# Side-chain swaps in a minibinder against a SleB domain protein

The target was a cell wall hydrolase SleB domain-containing protein.

Target sequence: MSRIALPCSFGDLDIMARTVYGEARGEIDAGKIAVAWCIRNRAELDLGNDGKPDWWGEGIGGVCLKPYQFSCWLPNDPMFPKIKAAKARQLAECLESCFAVLGGEVPDPTGGATHYHASSIAAPPWAAGKTPVAIIGAHRFFRLI

Starting binder, 78 residues: QFKIDDIDDLLGLLEKGIKISDKVSIPSKKDLKNYTPKEIRVLRRLYRFFKKVEKKTDEEIINDIKTFLLILSFENKQ

Folding the sequences together gives this model.
Amino acid sequence: MSRIALPCSFGDLDIMARTVYGEARGEIDAGKIAVAWCIRNRAELDLGNDGKPDWWGEGIGGVCLKPYQFSCWLPNDPMFPKIKAAKARQLAECLESCFAVLGGEVPDPTGGATHYHASSIAAPPWAAGKTPVAIIGAHRFFRLI
Amino acid sequence: QFKIDDIDDLLGLLEKGIKISDKVSIPSKKDLKNYTPKEIRVLRRLYRFFKKVEKKTDEEIINDIKTFLLILSFENKQ
């Protein structure tokens, strides 16, 4: 398990915290940490690029803002106005999860997951026939390389 | 080994930054006390992250915290 800190700009941190808020604000701490680790895992695959296109986005902020990856950033999504208006008080728990993940303070509970979906929905096509690497809170996590 | 364990330590660091640089402006100590304990823990975590992970100077971190307070508060609804 990685205990290495991942540096990022304040702007990237702000975007990541709002992404966790939009995706997992109602989750237990372990669920927020799991979503944050999924974002980090995607960002680290971009940093380890071996000459392939950077299709998940560049860095933490790029990963979060990649179109259609996190619906809370779509202007028509009900969470979009909420993540834009969220203040430090509302983001505090999500920021703590981001710090724990980016600071290398907690191991990755998802085993390197890059994808997840709510346990309450039918498996999306990309999950069909695959076993989740972790089930944490209300989400099922998958490592799809 | 440096630790910030409460709001008074953080406020003292921010105030020291003001006294060291007359060109740097941060929210007043009163403004910081309007935040919840969770928000204060976030400021502590932010300081530690940028100090230890990003290797920033205290002046740089003070500027980041000033930006944090402005950005995270977002303008009230227009």
């Amino acid at each position: 398990m990685s205990r290495i800190a991942l540096p990022c700009s304040f702007g990237d941190l702000d975007i990541m915290a709002r992404t966790v808020y939009g995706e997992a604000r109602g989750e237990i701490d372990a669920g927020k940490i799991a979503v944050a680790w999924c974002i980090r895992n995607r960002a680290e695959l971009d940093l380890g690029n071996d000459g392939k296109p950077d299709w998940w986005g560049e860095g933490i902020g790029g990963v979060c803002l990649k179109p259609y990856q996190f619906s809370c950033w779509l202007p028509n999504d009900p969470m979009f106005p909420k993540i834009k208006a969220a203040k430090a008080r509302q983001l505090a728990e999500c920021l703590e999860s981001c710090f724990a993940v980016l600071g290398g303070e907690v191991p990755d509970p998802t085993g390197g997951a890059t994808h997840y979906h709510a346990s309450s929905i039918a498996a999306p096509p990309w999950a069909a026939g695959k076993t989740p690497v972790a089930i944490i809170g209300a989400h099922r996590f998958f490592r799809l390389i | 080994q440096f630790k910030i364990d409460d709001i008074d330590d953080l406020l003292g660091l921010l105030e020291k930054g003001i006294k060291i640089s007359d060109k740097v402006s941060i929210p007043s100590k009163k403004d910081l006390k309007n935040y919840t304990p969770k928000e204060i823990r976030v400021l502590r975590r932010l300081y530690r992250f940028f100090k230890k992970v990003e290797k920033k100077t205290d002046e740089e971190i003070i500027n980041d915290i000033k930006t944090f307070l402005l950005i995270l508060s977002f303008e009230n609804k227009q």

No experiments stand behind the structures or binding outcomes here; all are computed predictions.

## Trial 1

Grafting L46->F onto the starting binder improved its predicted grip. The start had no reliable placement on the target, whereas the new ring, in the binder's third helix, lay against target F10 and F99. Joining those aromatic side chains probably gave the binder a hydrophobic anchor. This became the baseline.

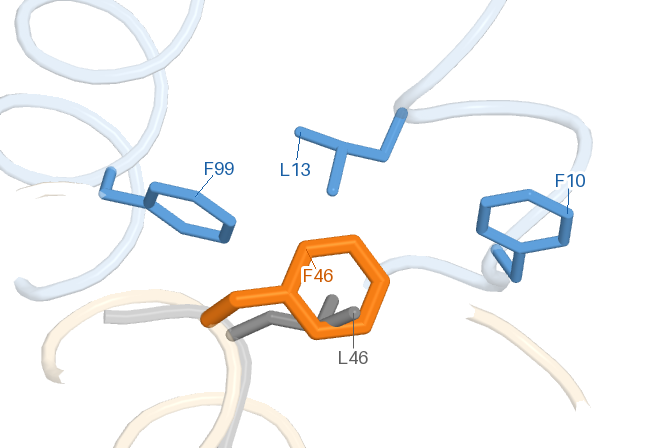
L46->F, with the old side chain in gray, the new one in orange, and target F10, L13 and F99 in blue. Throughout, dashed lines are the polar contacts of just the one model drawn; the description keeps to bonds found in a majority of the models.

## Trial 2

E54->R/N76->S likely bound more loosely than the baseline, according to the model. Binder E54, also in helix 3, had touched target P7 and C8 and hydrogen-bonded to the C8 backbone, while loop residue N76 had no lasting contact. The variant could not be placed reliably and was dropped.

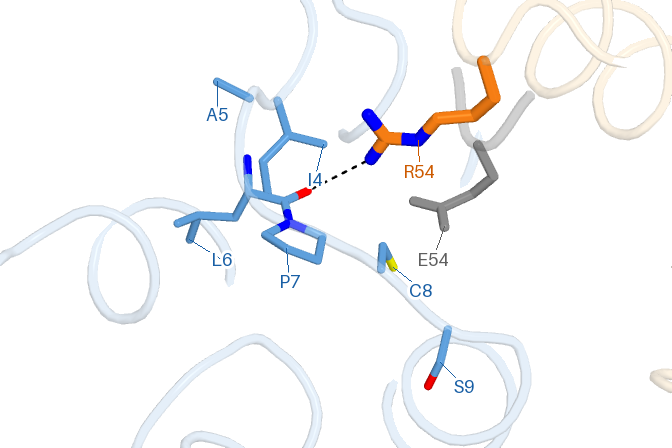
E54->R beside target residues I4 through S9.

## Trial 3

For E54->D, the model returned impaired binding. The binding mode became uncertain, so the baseline stayed. Aspartate keeps the charge but is one carbon shorter, and may have been unable to reach the target's C8 backbone.

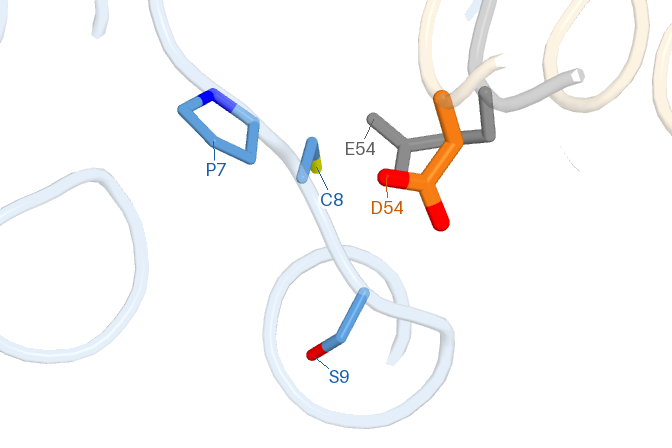
E54->D near target P7, C8 and S9.

## Trial 4

The predicted affinity of F68->D came out behind the baseline. From helix 4, binder F68 had rested against target F10, A88 and L95. The rejected variant had no dependable placement, plausibly because a small, charged side chain suits that nonpolar patch poorly.

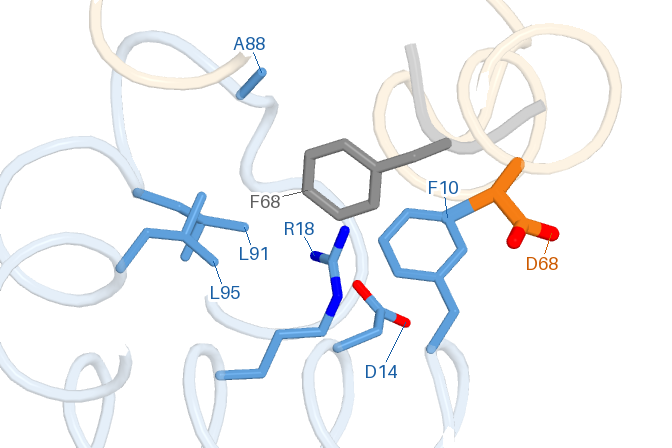
F68->D with target F10, A88, L95 and their neighbors.

## Trial 5

E54->R alone rendered the binder far weaker in the prediction. Again, no clear arrangement replaced glutamate's contacts with target P7 and C8, and the swap was discarded. Arginine may be too long for this spot. Why it did less harm alongside N76->S is unclear.

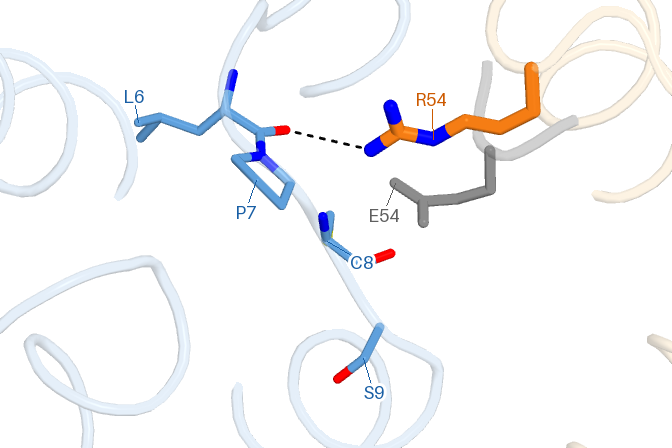
E54->R next to target L6, P7, C8 and S9.

## Trial 6

E54->Q was predicted to be a better binder than the baseline. Glutamine kept the contacts with target P7 and C8 and hydrogen-bonded to the backbone of both L6 and C8. It has glutamate's reach, but its neutral amide can donate as well as accept hydrogen bonds, which likely suits an exposed loop backbone.

Elsewhere, binder L72 and F74 gained contacts with target A88, while a few from helix 3 shifted or disappeared. The swap was kept.

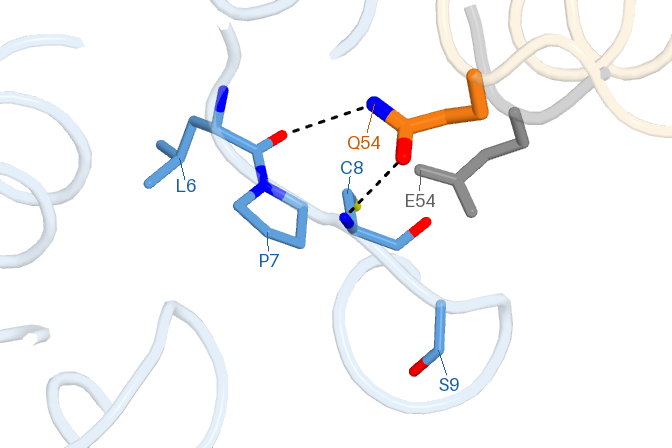
E54->Q alongside the target loop from L6 to S9.

## Trial 7

Introducing L72->Y left the predicted grip about unchanged. In helix 4, leucine had touched only target A88, sharing a backbone hydrogen bond with it. Tyrosine lacked that bond but reached target F10, D14, A88, L91 and L95, and hydrogen-bonded to D14. The wider footprint brought no clear benefit, so the baseline retained leucine.

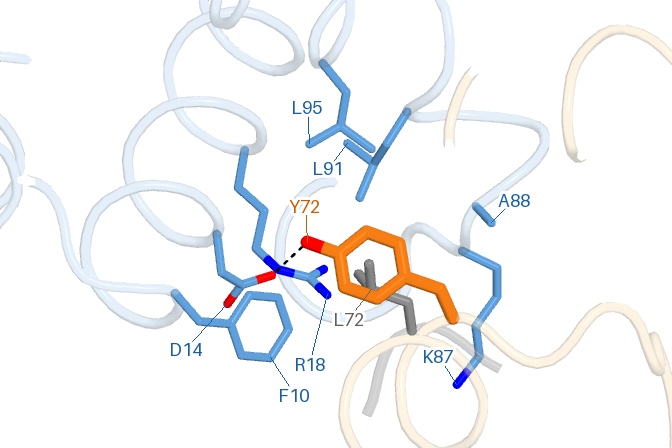
L72->Y among target residues including F10, D14, A88, L91 and L95.

## Trial 8

R45->I/Q54->K/L72->V was modelled as much looser than the baseline. Binder R45, in helix 3, had formed salt bridges with target E96 and E105 and leaned on F99. Isoleucine cannot make those bridges, and the other swaps altered the binder's contacts with the target's L6–C8 loop and A88. Any of them could have contributed to the loss of a defined placement, and none was kept.

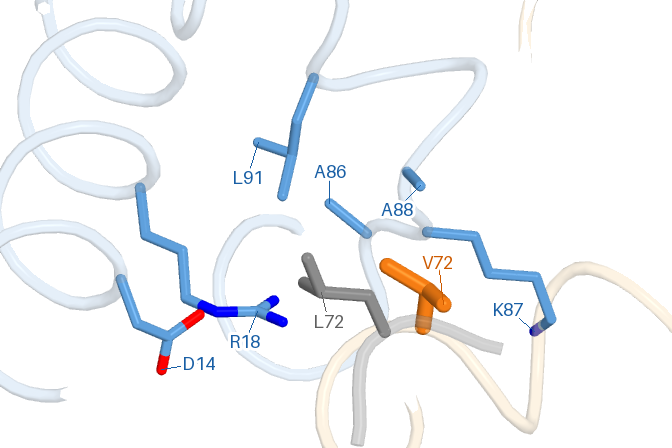
L72->V, laid onto the earlier design's pose, near target K87, A88 and L91.

## Trial 9

For D5->E/L69->I/L72->Y, the model returned greatly improved binding. Neither binder position 5, in helix 1, nor 69, in helix 4, held a steady target contact before or after. Y72 made the same broad contacts as in trial 7, including the hydrogen bond to target D14, but now also preserved the backbone bond with A88. A salt bridge from binder E39 to target R89 disappeared.

Since tyrosine alone had made little difference, the gain belongs to the combination; perhaps the other swaps helped seat helix 4. All three entered the baseline.

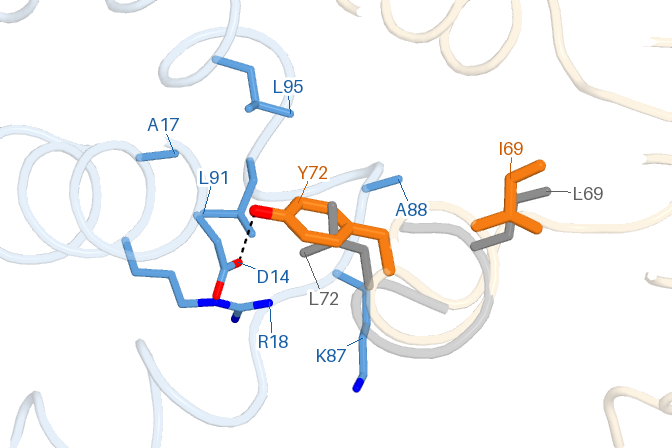
L72->Y and L69->I, with target D14, A88, L91, L95 and nearby residues.

## Trial 10

The computed affinity of L13->D/V42->I came out ahead of the baseline. Binder position 13, in helix 1, stayed clear of the target, and position 42, in helix 3, touched target A92 with either side chain. Isoleucine may have filled that space better, but the contacts did not explain the gain. Both swaps were carried forward.

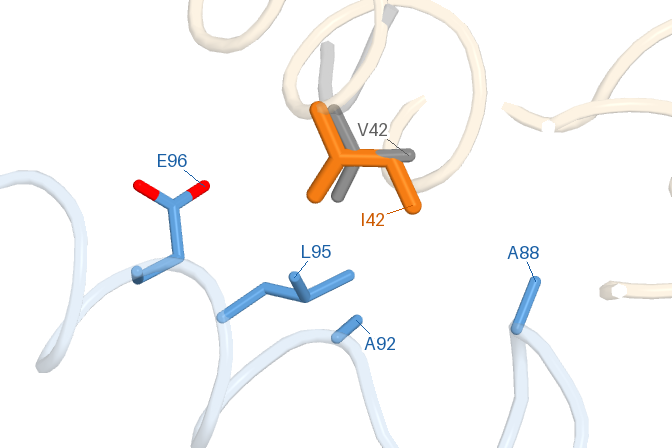
V42->I facing target A88, A92, L95 and E96.

## Trial 11

F46->W/F50->E/F68->W made the binder far less potent in the model. W46 kept the same target partners, F10, L13 and F99, while W68 kept F10 and traded L95 for A88. Binder F50, in helix 3, had covered target S9, F10 and L13, but glutamate held none of them. Binder Q54 also lost its bond to target L6.

Losing hydrophobic cover was a plausible cause, though the bulky tryptophans may have shared the blame. The baseline stood.

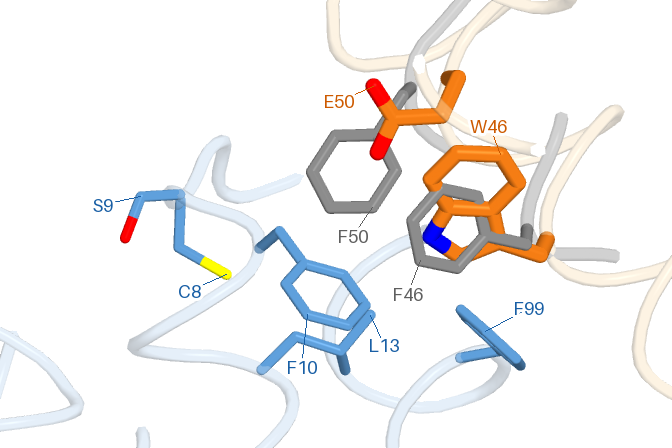
F46->W and F50->E near target C8, S9, F10, L13 and F99.

## Trial 12

F46->Y/Q54->R/T67->E was predicted to be a much worse binder than the baseline. It added a hydroxyl to the ring lying against target F10, L13 and F99, and a charge where binder T67, in helix 4, had touched F10. It also brought back arginine at 54, already harmful alone, so the other swaps could not be judged. The variant lacked a convincing placement and was set aside.

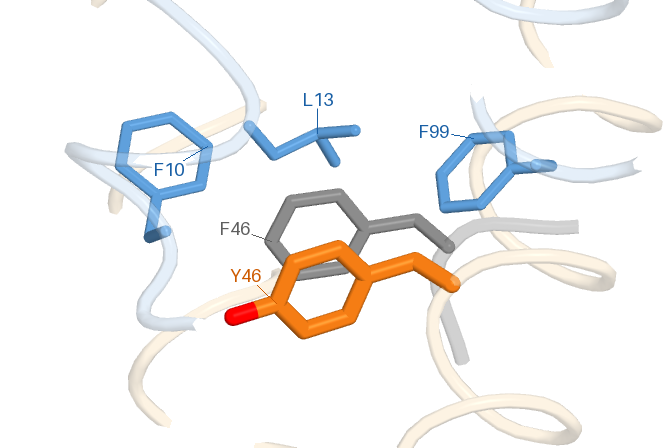
F46->Y beside target F10, L13 and F99.

## Trial 13

Putting F68->I into the baseline loosened its predicted grip. Isoleucine still touched target F10 but no longer reached L95. Contacts along helix 3 rearranged too, and binder K38 lost its salt bridge to target E93. Hydrophobicity alone was apparently insufficient without the ring's size and shape, so F68 stayed.

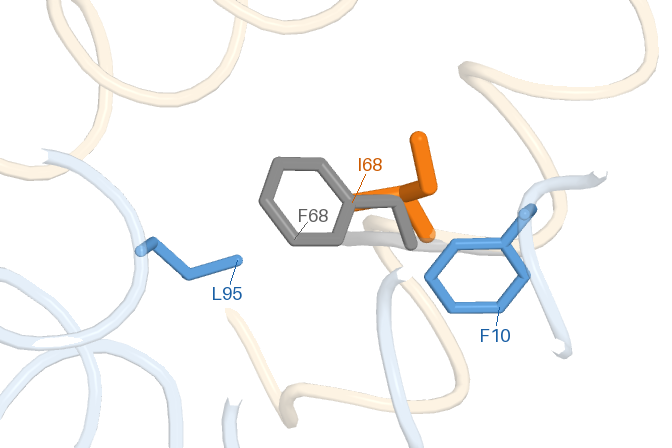
F68->I with target F10 and L95.

## Trial 14

E39->G/F50->Q was expected to bind far more loosely than the baseline. Binder E39 had only grazed target A88, and glycine made no steady contact. Glutamine gave up F50's hold on target S9, F10 and L13, while binder F68 slipped off L95. This again suggested that position 50 needs a nonpolar group, although glycine could also have destabilized helix 3. Neither swap was kept.

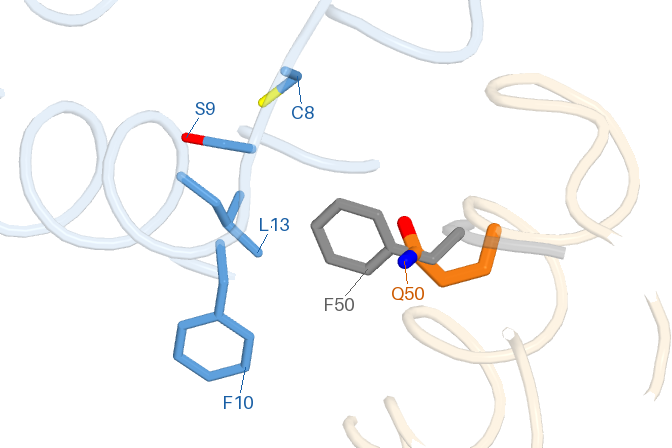
F50->Q near target C8, S9, F10 and L13.

## Trial 15

The prediction for E39->Y/Y72->L/S73->D was weaker binding. Binder Y39 picked up contacts with target A88 and R89, and loop position 73 still touched K87. Leucine at 72 held on to A88 but gave up target L91, L95 and the hydrogen bond to D14. Binder I71 also lost its backbone bond to K87. Tyrosine 72 may have mattered in this background, though the swaps were not separated. The baseline was unchanged.

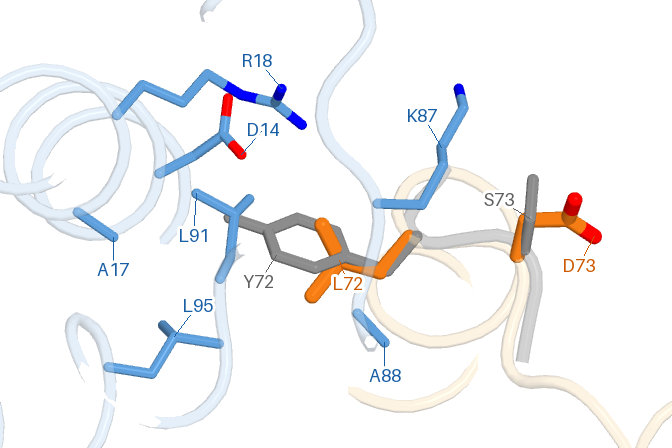
Y72->L and S73->D around target D14, K87, A88, L91 and L95.

## Trial 16

The predicted affinity of I71->V came out about even with the baseline. This helix 4 position hydrogen-bonded to target K87 through its backbone either way, which probably explains why losing a methyl group mattered little. Isoleucine was retained.

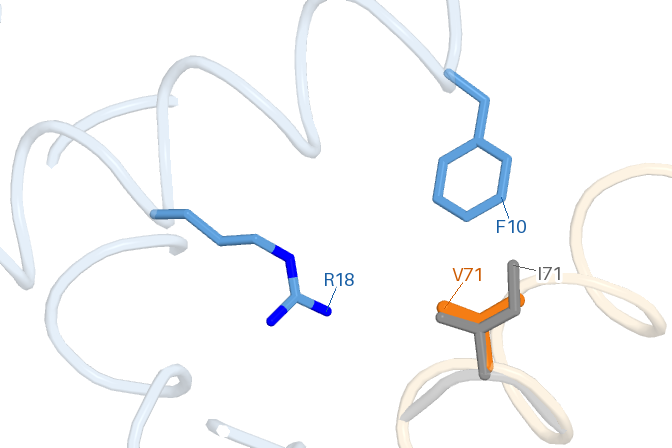
I71->V with target F10 and R18.

## Trial 17

F46->P/F50->K left the binder far weaker in the model. It removed both rings that had shared target F10 and L13, and no trustworthy placement remained. Proline likely disrupted helix 3, while lysine offered a charge to a nonpolar surface. The pair was rejected.

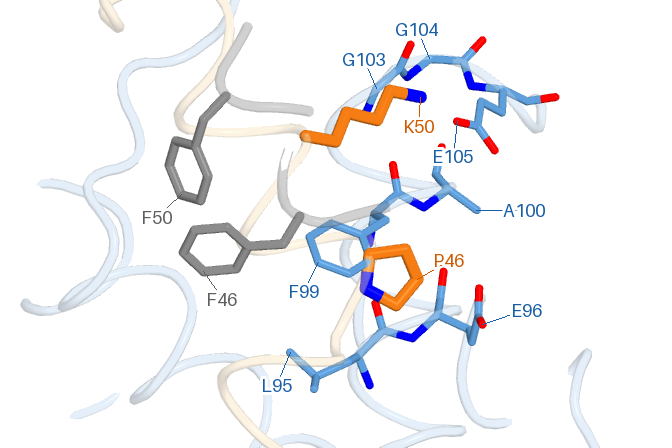
F46->P and F50->K, laid onto the earlier design's pose, with target residues including L95, E96 and F99.

## The best design and what the target favors

The best design came from trial 10 and carried D5->E/L13->D/V42->I/L46->F/E54->Q/L69->I/L72->Y. It was predicted to bind far better than the start, with a well-defined interface.

Final sequence: QFKIEDIDDLLGDLEKGIKISDKVSIPSKKDLKNYTPKEIRILRRFYRFFKKVQKKTDEEIINDIKTFILIYSFENKQ

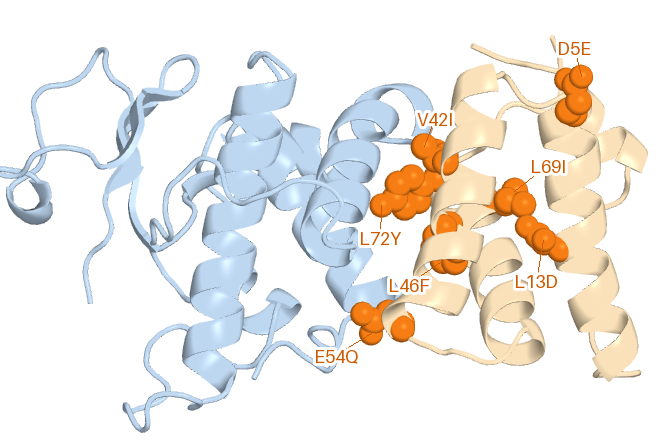
The final complex, with the target in pale blue, the binder in pale orange, and side chains that differ from the start as orange spheres.

The predictions favor an aromatic core on binder helices 3 and 4, with F46, F49, F50 and F68 covering the patch around target F10, L13, L95 and F99. Single swaps supported phenylalanine at 46 and 68. The evidence for 50 came from combined swaps, and 49 was never varied.

Around that core, they favor glutamine at binder position 54 for the target's L6–C8 backbone. Tyrosine at 72 reached target D14, L91 and L95, but helped only in combination. Binder K38, R41 and R45 supplied positive charges for target E93, E96 and E105, though none was tested alone. Position 71 accepted either isoleucine or valine.

The predictions argue against aspartate or arginine at binder position 54 and smaller side chains at 68. More tentatively, they disfavor polar or charged residues at 50 and proline at 46.